The target was the Vi polysaccharide biosynthesis protein TviA, from Enterobacteriaceae.

Target sequence: MNLGNVSFAEPKCWPENDIYFQAGVSFLQERLNADGNRREYSFLHLNGYTFRHFLSDFPPDKDGSIVIISSPRFLPLAHFWMANHHNVIAVFDSKTNIETLVKMLKKRPSKKRYNTVNKHAPKITDRDITILRHYLNTGNMDYIQRRYSRSYSTVQQWKKIIASKLSIRKLELLFLQS

Starting minibinder: SEAERLAEEALEFIKKNFKKKLKKGGNFNLSELIKKSRKKYNKFLKDISKYSKKDQKKAFKKFQKGFKKFLKELKQ

The structures and binding effects described here may be plausible, but all were predicted rather than measured.

## Variant 1

The binder mutations p.Asn29Ser + p.Ser31Asp were predicted to improve binding and were kept. Loop residue 29 stayed against target Lys95. On helix 2, Asp31 retained the backbone hydrogen bond to target Ser94, added another hydrogen bond to it and reached target Lys95, while binder Leu30 lost its backbone bond to that serine. A carboxylate may suit the neighboring lysine, but neither mutation was tested alone.

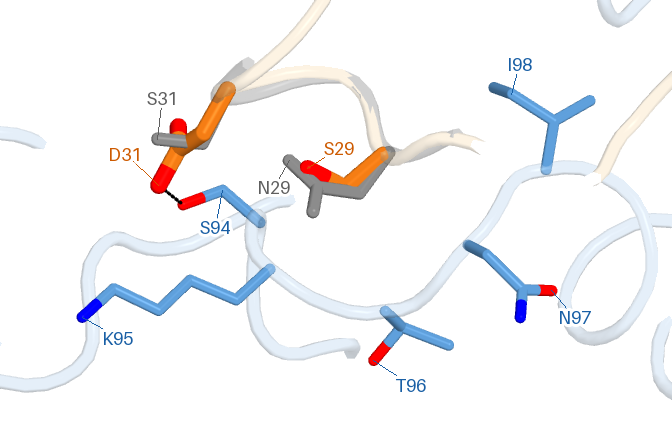
The p.Asn29Ser + p.Ser31Asp sites, with old side chains gray, new ones orange and target residues Ser94 to Ile98 blue. Each close-up shows one of several predicted models, with close polar atoms joined by dashes; a bond that most other predictions lack is treated as absent in the text.

## Variant 2

With p.Ser29Asp + p.Phe63Leu, predicted affinity decreased, and the incumbent, variant 1, stood. Binder Ser29 had rested against target Lys95, and Phe63 on helix 3 had only grazed target Ile19 and Tyr20. The variant could not be placed reliably on the target, so its contacts offered no explanation.

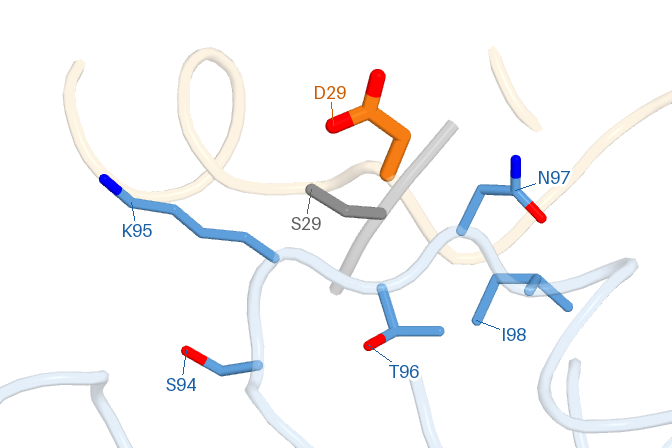
The p.Ser29Asp site beside target Ser94 to Ile98, with the variant laid onto the incumbent's pose.

## Variant 3

The mutation p.Leu71Thr left predicted binding about unchanged and was not adopted. On helix 3, leucine had met target Gln22 and Ala23, whereas the shorter threonine reached only Ala23. The contact with target Gln22 apparently mattered little.

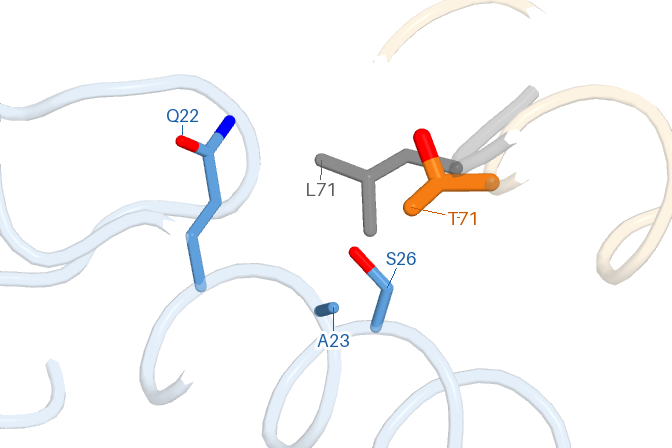
The p.Leu71Thr site with target Gln22, Ala23 and Ser26.

## Variant 4

On helix 1, p.Leu22Ile was computed to be roughly neutral, so the incumbent remained. Both isomers lay against target Phe27, suggesting that this ring tolerated either branching pattern in a hydrophobic partner.

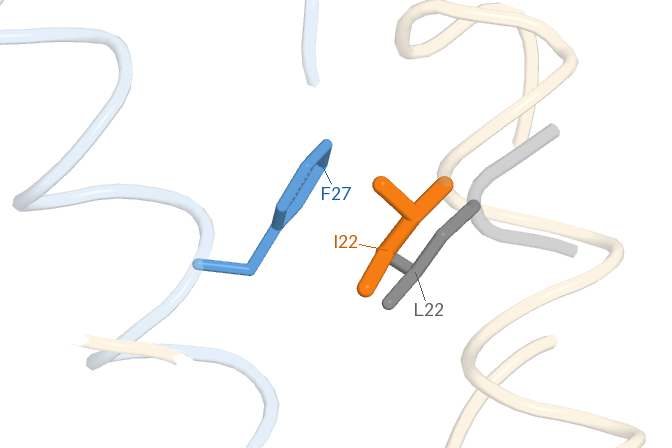
The p.Leu22Ile site with target Phe27.

## Variant 5

The p.Leu30Val variant was predicted to bind more weakly and was dropped. Leu30, at the start of helix 2, had nestled among target Gly24, Ile69 and Ile98. Valine may have been too short for this hydrophobic pocket, although no trustworthy binding arrangement emerged to support that reading.

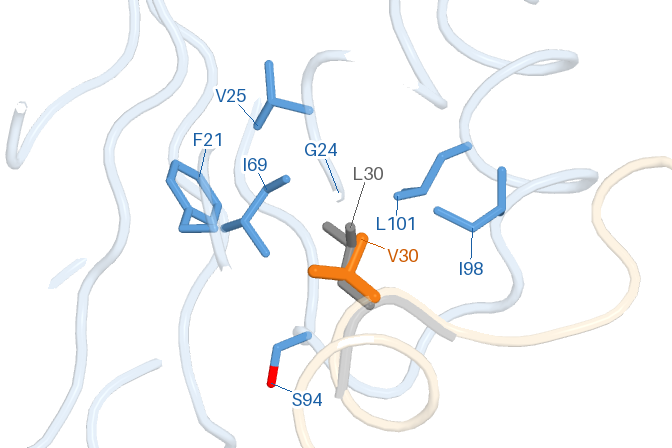
The p.Leu30Val site with target residues including Gly24, Ile69 and Ile98.

## Variant 6

Predicted affinity increased with p.Leu22Met + p.Arg38Asn + p.Lys75Arg, and this variant became the incumbent. Met22 maintained the contact with target Phe27. Asn38 on helix 2 stayed against target Tyr20 but gave up arginine's salt bridge to target Asp18. Near the end of helix 3, where lysine had only skimmed the surface, Arg75 lay against target Glu10 and hydrogen-bonded to its backbone. Arginine's longer reach may have helped, though its contribution was not isolated.

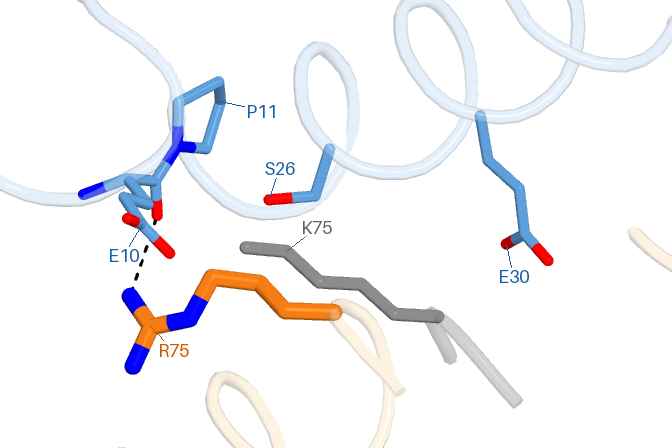
The p.Lys75Arg site with target Glu10, Pro11, Ser26 and Glu30.

## Variant 7

The mutation p.Leu74Ala was computed to be favorable and was carried forward. This helix 3 position switched partners from target Ala23 to Phe27. Binder Phe18 gained contact with target Gly24, and binder Met22 with target Ile98, while the loop's backbone hydrogen bonds rearranged and binder Phe28 left target Phe27. Removing the leucine may have let helix 1 settle closer.

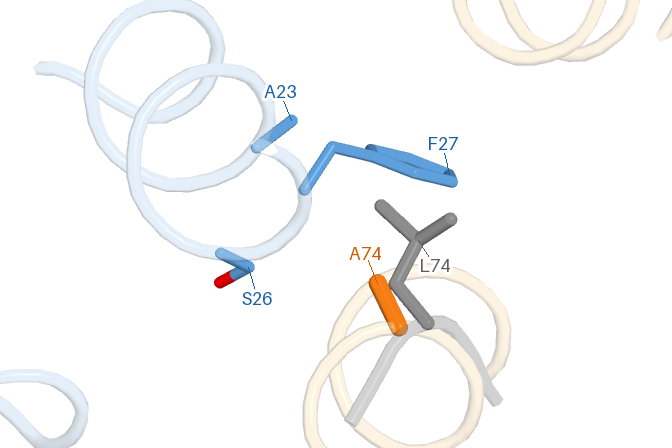
The p.Leu74Ala site with target Ala23, Ser26 and Phe27.

## Variant 8

On helix 2, p.Ser37Gly was predicted to impair binding severely and was set aside. Serine had leaned on target Tyr20, whereas glycine hydrogen-bonded to it through the backbone. The contacts just gained by binder Phe18 and Met22 disappeared. In this sequence, glycine's flexibility may have changed how the helices sat on the target.

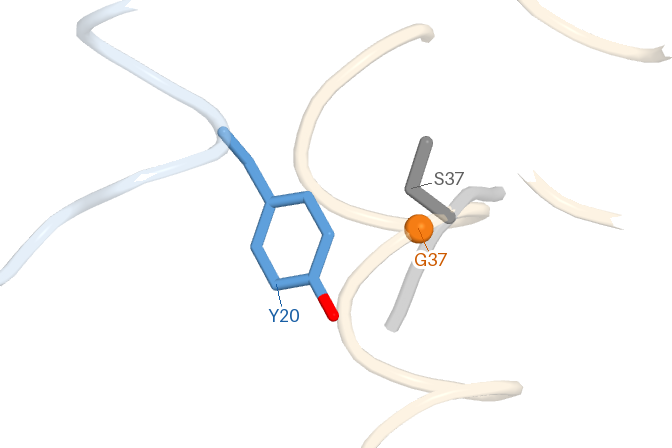
The p.Ser37Gly site with target Tyr20.

## Variant 9

The p.Leu30Ile + p.Ala74Ile variant was predicted to bind far more weakly, leaving the incumbent in place. Ile30 kept target Ile98 but exchanged target Gly24 for Phe21 and Ile69. Ile74 touched target Ser26 as well as Phe27, while binder Phe70 lost that ring and binder Met22 lost target Ile98. A beta-branched side chain may have fitted poorly at position 30, but the paired mutations left the cause uncertain.

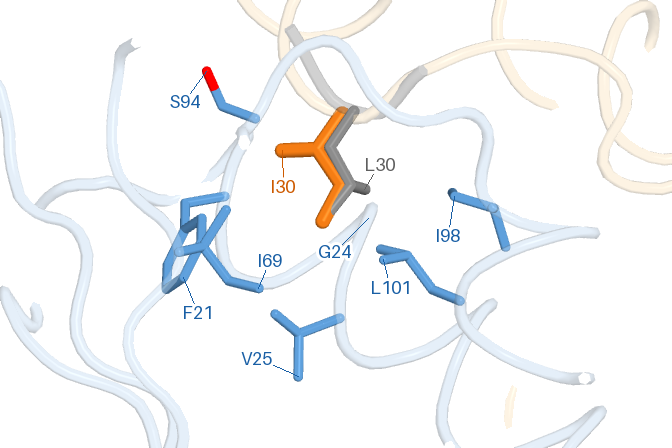
The p.Leu30Ile site with target residues including Phe21, Gly24, Ile69 and Ile98.

## Variant 10

Predicted affinity decreased sharply with p.Lys35Glu, which was discarded. Neither side chain at this helix 2 position made a lasting contact with the target, so direct contacts did not explain the result. Binder Phe18 and Met22 lost target Gly24 and Ile98, respectively, perhaps as an indirect effect of the charge reversal.

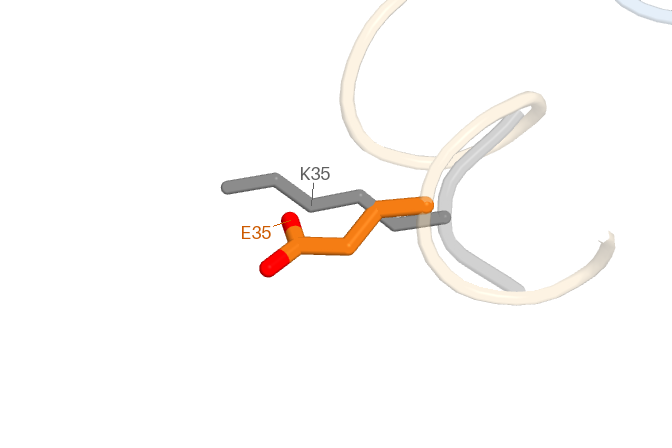
The p.Lys35Glu site, with no target residue near enough to draw.

## Variant 11

The pair p.Ile34Phe + p.Tyr41Trp was computed to be highly unfavorable and was not kept. On helix 2, Phe34 added target His45 to isoleucine's partners, Tyr20 and Phe21. Trp41 pressed against target Ile19 and Tyr20, where tyrosine had only brushed the latter. The binder shifted on the target, suggesting that the larger rings made their new contacts at the expense of the overall fit.

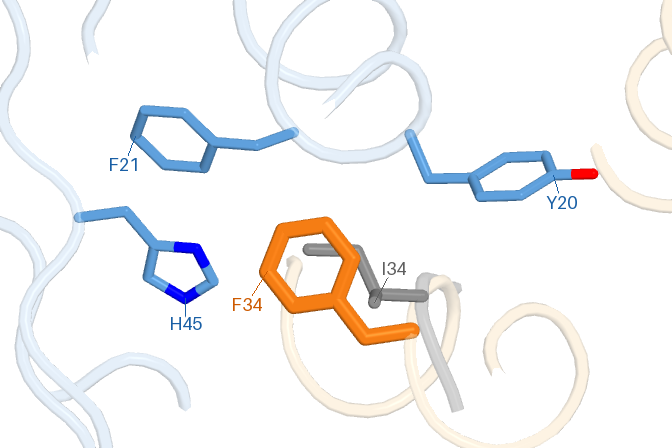
The p.Ile34Phe site with target Tyr20, Phe21 and His45.

## Variant 12

The p.Tyr41Glu + p.Ala74Ile variant was predicted to bind more tightly and replaced the incumbent. Glu41 turned a glancing contact with target Tyr20 into close packing and a hydrogen bond. Ile74 lost alanine's contact with target Phe27 and only grazed target Glu30. In the loop, binder Gly26 regained backbone bonds to target Ile98 and Glu99. A carboxylate is a good acceptor for a tyrosine hydroxyl, making Glu41 a plausible contributor, though it was not tested alone.

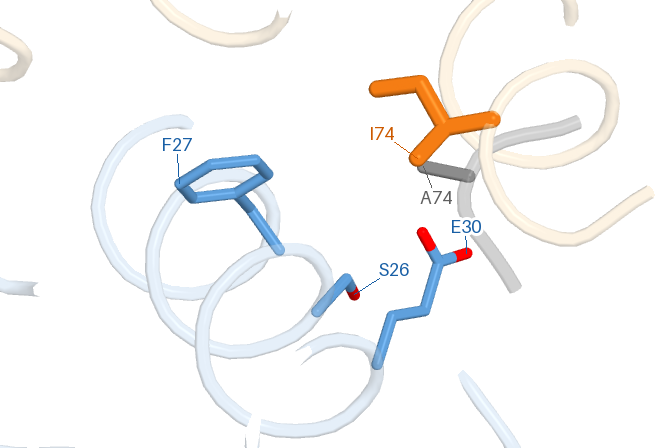
The p.Ala74Ile site with target Ser26, Phe27 and Glu30.

## Variant 13

Predicted affinity hardly moved with p.Asn27Ala + p.Gln64Leu, and neither mutation was retained. Loop residue 27 lost its hydrogen bond to target Asn97, while position 64 on helix 3, previously without a stable partner, came lightly against target Ile19. The hydrogen bond may have been dispensable, or offset by new contacts such as those of binder Phe18 and Phe70 with target Phe27.

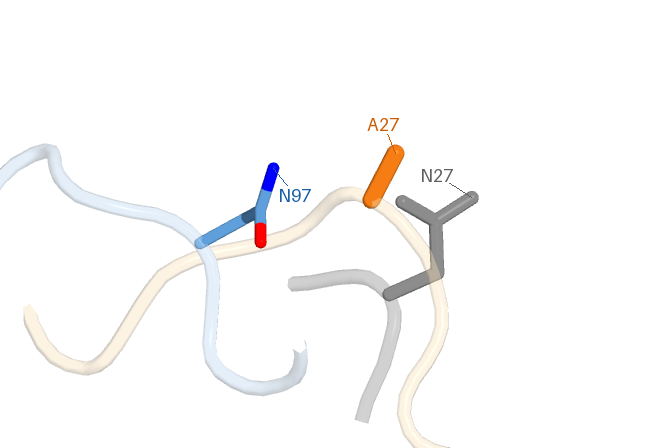
The p.Asn27Ala site with target Asn97.

## Variant 14

Tried again on the newer incumbent, p.Ser37Gly was predicted to improve binding and was adopted. Glycine kept only a faint version of serine's contact with target Tyr20, but binder Ile74 gained target Ala23 and Phe27. The sequence differed from variant 8 only in having Glu41 and Ile74, so the effect appeared to depend on one or both. Perhaps Glu41's hold on target Tyr20 made the serine expendable.

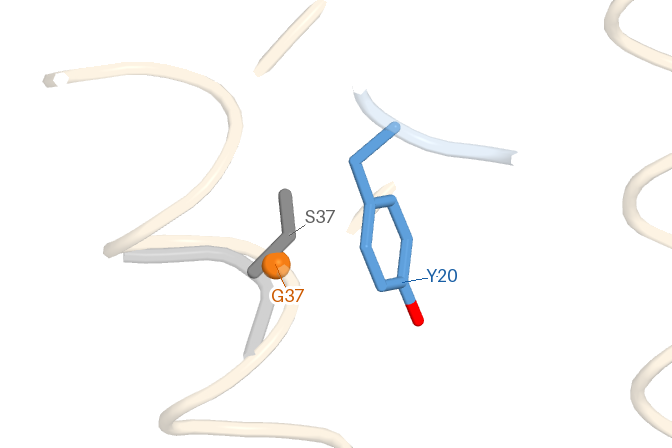
The p.Ser37Gly site beside target Tyr20.

## Variant 15

The pair p.Phe18Leu + p.Ile74His was predicted to impair binding and was rejected. On helix 1, Phe18 had covered target Tyr20 and Ala23, whereas leucine scarcely reached Ala23. His74 hydrogen-bonded to target Glu30 but gave up isoleucine's contacts with target Ala23, Ser26 and Phe27, and binder Arg75 lost its hydrogen bond to target Ser26. The new polar contact probably did not make up for the lost packing.

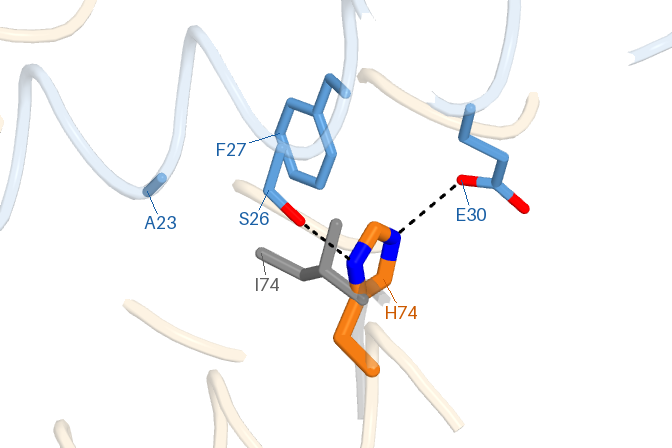
The p.Ile74His site with target Ala23, Ser26, Phe27 and Glu30.

## Final design

Variant 14 was the best overall, predicted to bind far more tightly than the starting design through a confidently modelled interface. It carried p.Leu22Met + p.Asn29Ser + p.Ser31Asp + p.Ser37Gly + p.Arg38Asn + p.Tyr41Glu + p.Leu74Ile + p.Lys75Arg.

Final sequence: SEAERLAEEALEFIKKNFKKKMKKGGNFSLDELIKKGNKKENKFLKDISKYSKKDQKKAFKKFQKGFKKFLKEIRQ

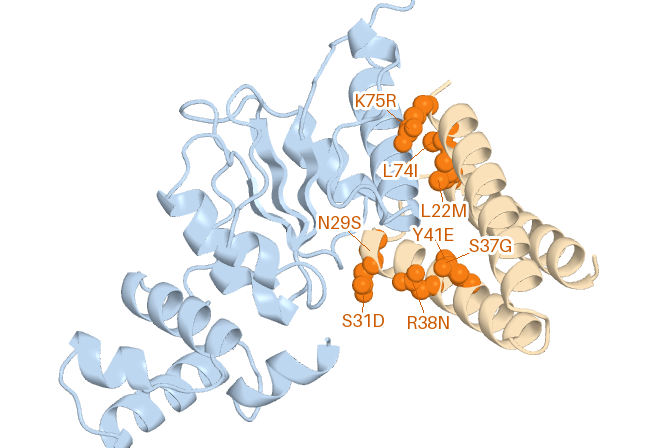
The final complex, with the target pale blue, the binder pale orange and side chains that differ from the start as orange spheres.

The predictions favored hydrophobic cover for the target helix from Ile19 to Phe27, supplied by binder Phe18, Met22, Phe28, Ile34, Phe67 and Ile74, with Leu30 reaching toward target Ile69 and Ile98. Backbone hydrogen bonds tied binder Gly26 and Phe28 to target Ile98. Around this core, the favored designs had acidic side chains at binder position 31, beside target Ser94 and Lys95, and at 41, beside target Tyr20, with arginine at 75 facing target Glu10.

The predictions disfavored valine at binder position 30 and glutamate at 35. They also disfavored paired changes involving isoleucine at 30, larger rings at 34 and 41, aspartate at 29 with leucine at 63, or leucine at 18 with histidine at 74. Glycine at 37 was favored only once Glu41 and Ile74 were present.